User: I'd like to learn what improves an antibody Fv against a bacterial CBS domain-containing protein, one mutant at a time. Here are the two sequences, each chain numbered sequentially.
Target: MSMKDTVKMALRKEPPAIGLDDSVEAAIEMLVAGCSTALVVMRGRELVGIVTASDLLHSLNRGDKPGTVTVAEVMSPCELITAKGTKSPCVQLDEDESVADALRIMEEAGTNHMLVSGAGGAVKGIAMMIDLLGQAVA
Starting antibody, heavy chain then light chain: VH: EVQLVESGGGLVQPGGSLRLSCAASGFTFSDYRMHWVRQAPGKGLEWVASIDPDDGDTYYADSVKGRFTISADTSKNTAYLQMNSLRAEDTAVYYCARAEPPGFLRILDYWGQGTLVTVSS VL: DIQMTQSPSSLSASVGDRVTITCRASQSIYGNLAWYQQKPGKAPKLLIYSASFLQSGVPSRFSGSRSGTDFTLTISSLQPEDFATYYCQQTYSYPLTFGQGTKVEIK

Co-folded model of the target and the binder:
Amino acid sequence: MSMKDTVKMALRKEPPAIGLDDSVEAAIEMLVAGCSTALVVMRGRELVGIVTASDLLHSLNRGDKPGTVTVAEVMSPCELITAKGTKSPCVQLDEDESVADALRIMEEAGTNHMLVSGAGGAVKGIAMMIDLLGQAVA
Amino acid sequence: EVQLVESGGGLVQPGGSLRLSCAASGFTFSDYRMHWVRQAPGKGLEWVASIDPDDGDTYYADSVKGRFTISADTSKNTAYLQMNSLRAEDTAVYYCARAEPPGFLRILDYWGQGTLVTVSS
Amino acid sequence: DIQMTQSPSSLSASVGDRVTITCRASQSIYGNLAWYQQKPGKAPKLLIYSASFLQSGVPSRFSGSRSGTDFTLTISSLQPEDFATYYCQQTYSYPLTFGQGTKVEIK
């Protein structure tokens, strides 16, 4: 893969955003409506996690009632506590990361979705494995 | 200390053109998606266009698509709205506004004071 | 396009009153709604984002709530400086759309 093949080329810049307190039912509806497999989870304008179709599937399979269980209860949270006892930002890909490295990171982490940040550190969107695979063969 | 200052409004005949400017200061311009929103006299708010200054990504309202062009010059911290083929219904105060990151939330947290465009024979 | 239907179009109330303004989306927008205040001759000012979150510097007498596609802006105790027009805006998808506005007049 060439240097021109970066995550930025396959980035979903307008990811659907859902709130922490929204139900699993609402998350499923939103994924279906947008033909997407992940949503960005917000507390107001603070990004707090990702919820995936896999997270929602896992919730249903354990018997959760989708109208009553919240996104907060099933999502992959962004909050980390460092060795110094301070919180760190979400683990994210840089938009200039190569497609090859992004796919390797996804494989090693066992995830199909990663947050993507721009130069200022703000989240620009999400990288989906299927979109990166499409870019890798283009 | 955030400032957005619109300029370039005025009186123009139907079919004419104007270019609006929105000069930004007090924040890192390329981090914020920029929007134009207009308000006809005595009427409500209508969204017009947006741009991500970092990569030039744009969206337009159907009512202006093909006639208006939004652009940004990060070296001048300025967004522009080129308005061509102006019609009487384009008469409005034009506000620029910024969307605090992440821009995909589309939350317009700061607005300029606006510039008046009057399209009249 | 998502239509935002705001009610009432105007209201009159006394200082100290509880004021409620409603906004209905034509489709599900989840929590993606903002409220703005606009005083005559001035630009709009953001009050509430993401349906219920108070913007920094906005007095705590303002609050927002959501029930399905119905959204409510509440002013718990109306003050003289709250005389303004209020707009809701869906932030869910382009094109961004606003309600038609609610003018709040003090008796």
Where does the antibody sit, and how are the effects known?

Expert: Nothing here is measured: the complexes are computer models, and the effects on binding are predictions made from them. In the starting model, the heavy chain covers a target surface rich in charge. Its Asp52, Asp54 and Asp55 pair with target Lys13 and Lys124, while its Glu100 pairs with target Arg45. Heavy-chain Phe104 and Leu105 supply nonpolar contact. The light chain lies over target Ala17, Ala26 and Met30 on one side and target Arg43, Gly44 and Arg45 on the other.

User: Start with heavy-chain Phe104Asn. Phe104 is in CDR-H3 and rests against target Glu14, Pro15, Val40, Val123 and Lys124. Which direction does the affinity for the target move?

Expert: Downward, by prediction, so the parent sequence keeps Phe104. Asn104 still touches target Glu14 and Pro15 but loses Val40, Val123 and Lys124. Nearby, heavy-chain Ser30 gains a backbone hydrogen bond to target Lys124, and heavy-chain Asp31 and Arg33 gain contacts with target Ala122 and Glu14. These don't appear to compensate. A likely reason is that a small polar side chain is a poor substitute for a large aromatic one beside proline and valine.

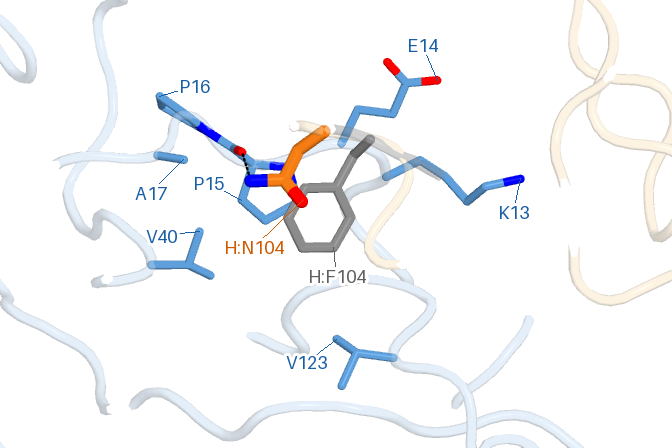
Heavy-chain Phe104Asn, with the old side chain in gray, the new one in orange and target residues including Glu14, Pro15, Val40 and Val123 in blue. In every panel, a dashed line is a polar contact in that particular model; some don't hold up in repeat predictions, and the text doesn't count them.

User: Next, light-chain Tyr30Arg. Tyr30, in CDR-L1, lies against target Ala26 and Met30, with acidic target residues close by. Is the edit harmful or helpful?

Expert: Harmful, according to the predictions, and Tyr30 stays. Arg30 forms a salt bridge with target Asp22, but the contacts with Ala26 and Met30 disappear. Light-chain Arg66 already pairs with Asp22 in the starting model, so the new bridge may add little in exchange for the lost nonpolar contact.

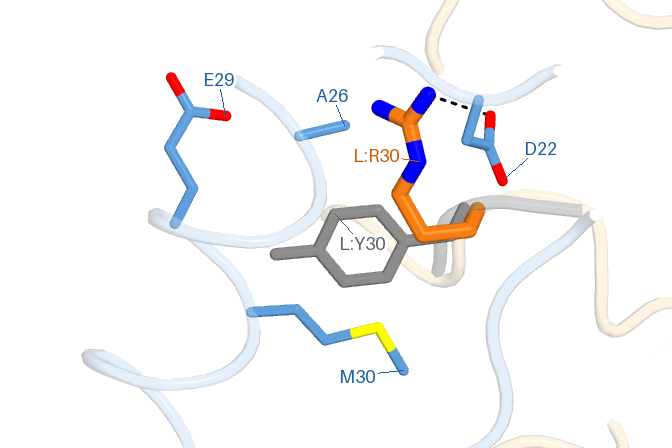
Light-chain Tyr30Arg beside target Asp22, Ala26, Glu29 and Met30.

User: Now heavy-chain Arg106Asn, in CDR-H3. Arg106 makes a salt bridge with target Glu14. Does the edit strengthen how the binder holds onto the target?

Expert: Yes, stronger binding is predicted, and Asn106 joins the parent sequence. Asn106 itself has little contact with Glu14. Elsewhere, heavy-chain Asp55 gains a salt bridge with target Lys124 and Asp57 now rests on target Lys13. On the other hand, Asp52 loses its bridge to Lys124 and ends up near the like-charged Glu14, and Pro101 leaves target Ala122. With gains and losses this mixed, the contacts don't really explain the improvement.

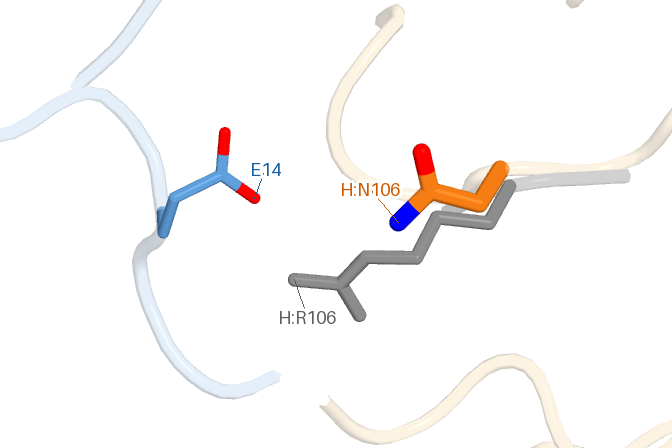
Heavy-chain Arg106Asn beside target Glu14.

User: Staying in CDR-H3, take a mutant with two heavy-chain edits, Leu105Phe and Asn106Ile. Leu105 touches target Met42 and Arg45; Asn106 has only slight contact with Glu14. Which way does affinity go?

Expert: Sharply downward, the predictions say, and neither edit is kept. The model can't place either new side chain reliably, so no replacement contacts can be read from it. One possibility is that two bulky nonpolar residues together don't suit this charged surroundings, but the pair was never separated, so neither edit can be singled out.

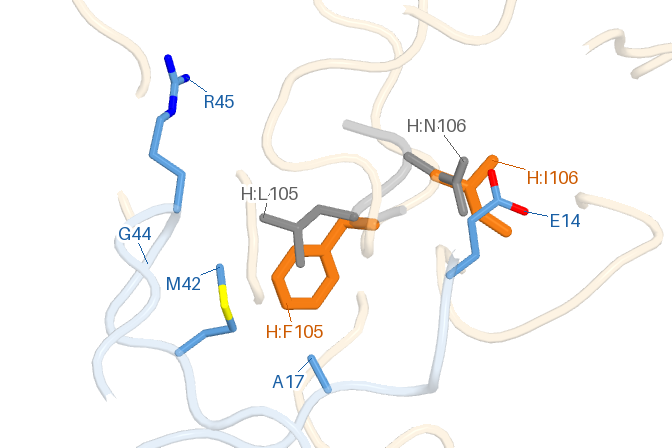
Heavy-chain Leu105Phe and Asn106Ile, with target Glu14, Ala17, Met42, Gly44 and Arg45.

User: What about heavy-chain Asp31Tyr? Asp31 is in CDR-H1 and only grazes target Gly120. Helpful or harmful?

Expert: Neither, apparently; predicted binding is about the same, and Asp31 remains. Tyr31 does settle against target Ala119 and Gly120, and heavy-chain Pro101 regains target Ala122, while light-chain Tyr94 loses Glu14. Small residues such as alanine and glycine perhaps give the larger aromatic ring little to grip.

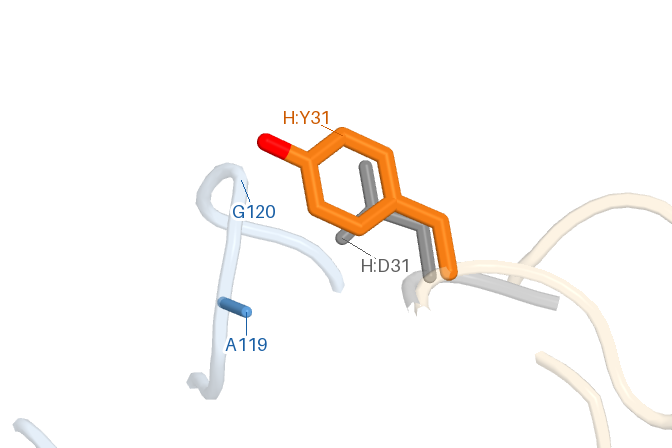
Heavy-chain Asp31Tyr near target Ala119 and Gly120.

User: On the light chain, consider Gln55Glu in CDR-L2. Gln55 hydrogen-bonds to target Arg45. Does a negative charge there strengthen the hold?

Expert: No, binding is expected to stay roughly where it was, so Gln55 is retained. Glu55 turns the hydrogen bond into a salt bridge with Arg45, but heavy-chain Glu100 loses its packing against that same arginine. The benefit of a new charge may be small where an acidic partner is already present.

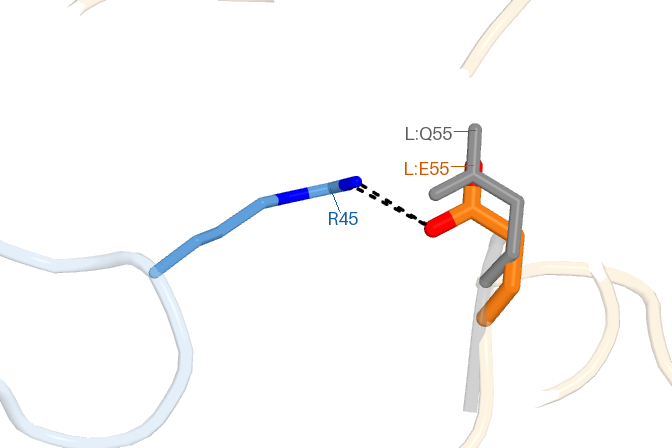
Light-chain Gln55Glu beside target Arg45.

User: Then light-chain Asn32His, in CDR-L1. Asn32 hydrogen-bonds to the backbone of target Ala17. Where does affinity head?

Expert: Upward, as predicted, and His32 enters the parent sequence alongside heavy-chain Asn106. His32 keeps the hydrogen bond to Ala17's backbone and also packs against that residue. Its larger aromatic ring probably adds contact without giving up the polar one. Heavy-chain Pro101 gains target Ala122 too, although heavy-chain Asp57 and light-chain Tyr92 and Tyr94 lose contacts with Lys13, Met30 and Glu14.

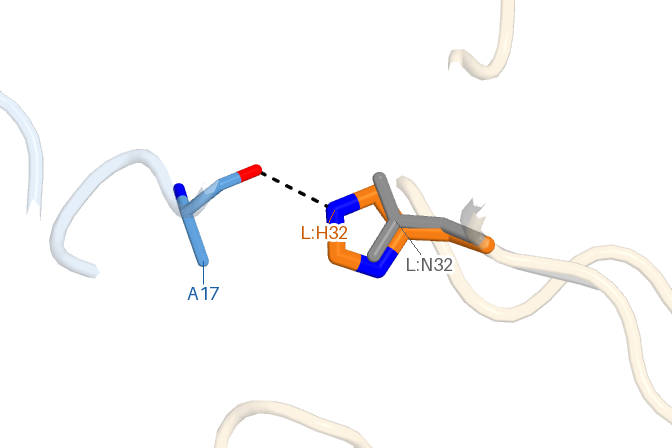
Light-chain Asn32His beside target Ala17.

User: With His32 in place, heavy-chain Asp31Tyr can be tried again. Asp31 still barely reaches Gly120. Is it helpful or harmful this time?

Expert: Again neither, by prediction, and Asp31 stays. Tyr31 makes the same contacts with target Ala119 and Gly120 as before. The repeat suggests that extra aromatic surface counts for little here, with or without His32.

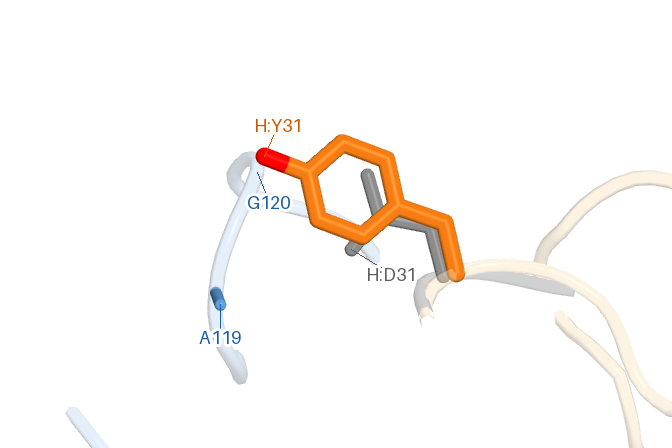
Heavy-chain Asp31Tyr near target Ala119 and Gly120, in the parent sequence carrying light-chain His32.

User: The next mutant joins heavy-chain Asp109Glu to light-chain Phe53Tyr. Asp109, in CDR-H3, is just within reach of target Arg45; Phe53, in CDR-L2, packs on target Arg43 and Gly44. Does this pair strengthen binding?

Expert: No, the prediction is roughly unchanged binding, and both edits are dropped. Glu109 gains a salt bridge with Arg45, but heavy-chain Glu100 loses its own, so one acidic partner seems to replace another. Tyr53 keeps the contacts with Arg43 and Gly44, as might be expected of a similar aromatic residue. Heavy-chain Pro101 also loses Ala122.

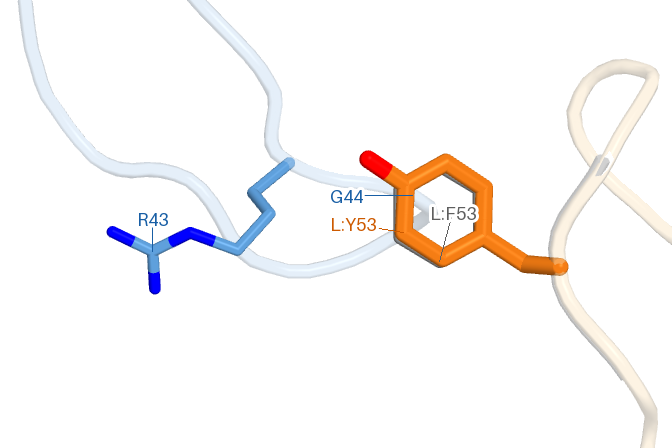
Light-chain Phe53Tyr, from the mutant that also carries heavy-chain Asp109Glu, beside target Arg43 and Gly44.

User: Heavy-chain Ser30Trp is a big change in size. Ser30, in CDR-H1, has only marginal contact with target Lys124. Which direction does affinity take?

Expert: Nowhere much; it is predicted to hold steady, and Ser30 is kept. Trp30 has no more than the same marginal contact with Lys124. Its added bulk apparently finds no useful surface on the target.

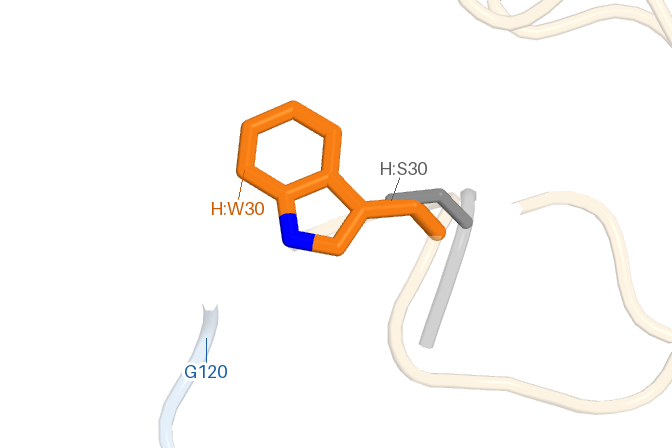
Heavy-chain Ser30Trp, with target Gly120 nearby.

User: Back in CDR-L2, a mutant combines light-chain Ser50Asp and Phe53Leu. Ser50 hydrogen-bonds to the backbone of target Gly44 and packs on it; Phe53 covers Arg43 and Gly44. Harmful or helpful?

Expert: Harmful, and by a wide margin in the predictions, so Ser50 and Phe53 remain. Asp50 still packs on Gly44 but loses the hydrogen bond, Leu53 has only faint contact with Gly44, and heavy-chain Leu105 loses Arg45. The lost polar and aromatic contacts plausibly both matter, though the pair doesn't show how much each edit contributes.

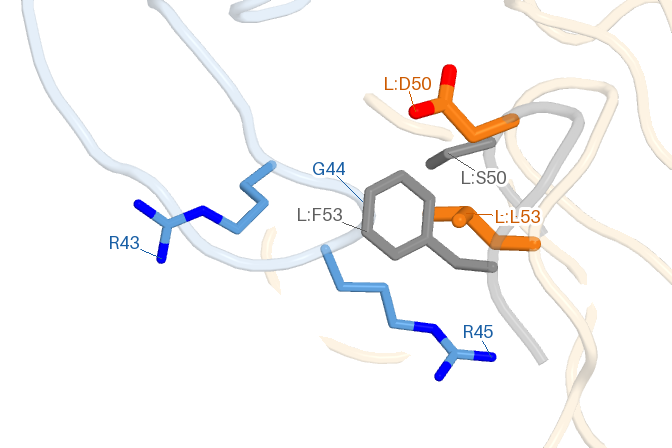
Light-chain Ser50Asp and Phe53Leu beside target Arg43, Gly44 and Arg45.

User: Position 30 of the heavy chain also has a gentler option, Ser30Thr. Ser30 still has only that marginal contact with Lys124. Does the edit tighten the hold?

Expert: No, binding is modelled as staying about level, and Ser30 is retained. Residue 30 gains a backbone hydrogen bond to Lys124, but heavy-chain Phe104 loses Glu14 and light-chain Tyr30 loses a hydrogen bond to Met30's backbone. Those losses may cancel the gain.

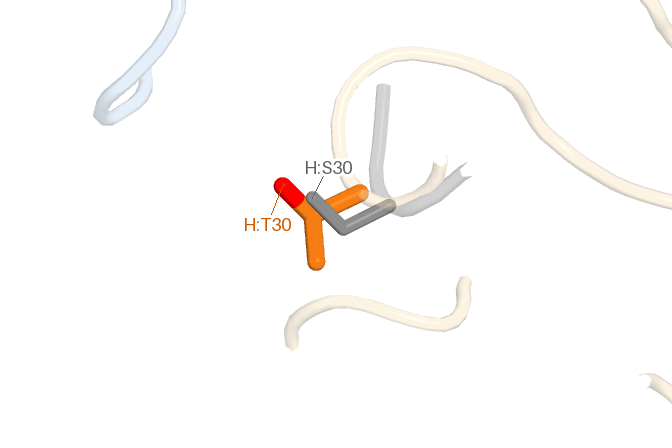
Heavy-chain Ser30Thr, where no target residue is close enough to be drawn.

User: Now heavy-chain Asp54Met with light-chain Tyr94Arg. Asp54, in CDR-H2, bridges target Lys124 but sits near the like-charged Glu95. Tyr94, in CDR-L3, hardly meets Glu14. Which way does affinity shift?

Expert: It stays put, as far as the predictions tell, and neither edit is carried forward. Met54 has only weak contact with Ala119 and Lys124, while Arg94 forms a salt bridge with Glu14. Heavy-chain Tyr59 loses Glu14, and light-chain Tyr30 loses its hydrogen bond to Met30's backbone. A salt bridge gained for one lost could explain the balance, but the two effects can't be separated.

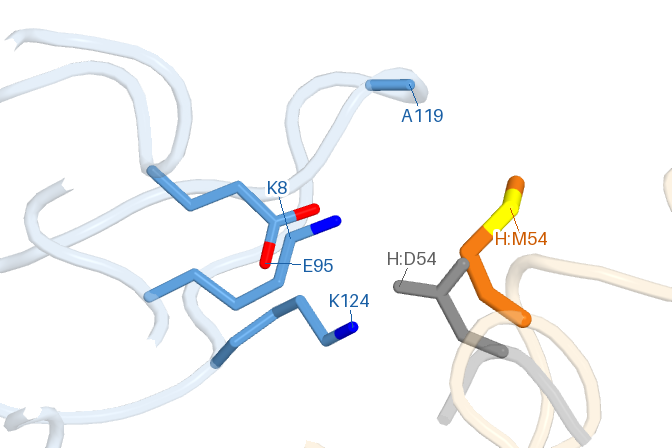
Heavy-chain Asp54Met, from the mutant that also carries light-chain Tyr94Arg, beside target Lys8, Glu95, Ala119 and Lys124.

User: Another heavy-chain pair is Asp55His with Asn106Arg, the second restoring the starting residue. Asp55, in CDR-H2, bridges target Lys13, and Asn106 has no steady contact with the target. Helpful or harmful?

Expert: Helpful, the predictions suggest, and both edits enter the parent sequence. His55 packs among target Lys8, Lys13, Glu95 and Lys124 and hydrogen-bonds to Glu95; Arg106 again bridges Glu14. Heavy-chain Ser30, Asp31 and Arg33 gain contacts with Lys124, Ala122 and Lys13's backbone, while Phe104 loses Glu14. Histidine may suit this mixed-charge spot better than an acid, but the pair can't show which edit matters more.

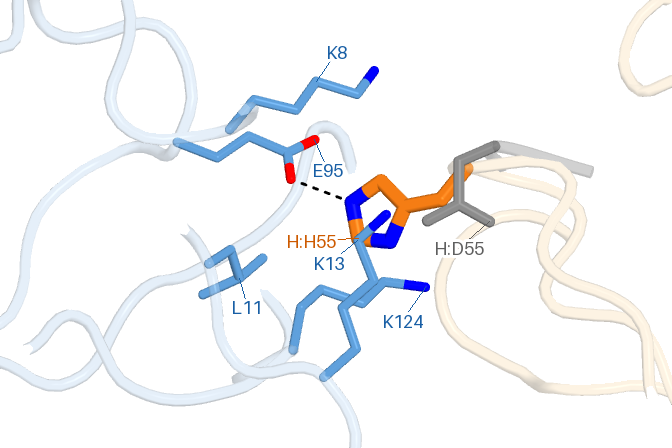
Heavy-chain Asp55His, from the mutant that also carries Asn106Arg, beside target Lys8, Leu11, Lys13, Glu95 and Lys124.

User: So which design ends up best overall?

Expert: This last one. It differs from the start by heavy-chain Asp55His and light-chain His32, since position 106 is arginine again, and it is predicted to bind far better than the start. Whether it really binds is unknown.
Best design, heavy chain then light chain: VH: EVQLVESGGGLVQPGGSLRLSCAASGFTFSDYRMHWVRQAPGKGLEWVASIDPDHGDTYYADSVKGRFTISADTSKNTAYLQMNSLRAEDTAVYYCARAEPPGFLRILDYWGQGTLVTVSS VL: DIQMTQSPSSLSASVGDRVTITCRASQSIYGHLAWYQQKPGKAPKLLIYSASFLQSGVPSRFSGSRSGTDFTLTISSLQPEDFATYYCQQTYSYPLTFGQGTKVEIK

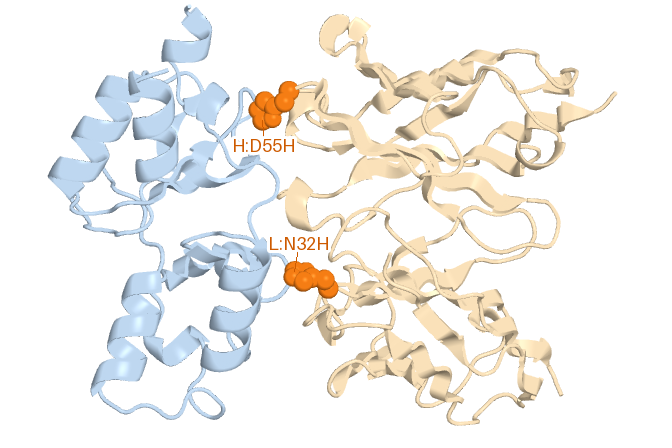
The whole final complex, with the target in pale blue, the antibody in pale orange and the side chains that differ from the start as orange spheres.

User: What does this target want from a binder?

Expert: The predictions favor aromatic residues where the target is nonpolar: heavy-chain Phe104 against Pro15, Val40 and Val123, and light-chain Tyr30 against Ala26 and Met30. Replacing either with a polar or charged residue looks costly. At light-chain 32, histidine is favored for combining a hydrogen bond with packing at Ala17.

Around Gly44, keep light-chain Ser50 and an aromatic residue at 53; tyrosine seems tolerated there, whereas Ser50Asp with Phe53Leu is best avoided as a pair. Arg45 wants an acidic partner, which heavy-chain Glu100 already provides, so further acids nearby seem to add little.

Near Lys13, Glu95 and Lys124, histidine at heavy-chain 55 looks promising, though it was tested only together with Arg106. Position 106 itself depends on context: asparagine helps in the starting background, yet arginine belongs to the best design. Avoid the Phe105 and Ile106 combination. Heavy-chain 30 and 31 look like poor places to seek gains, since larger side chains there change little.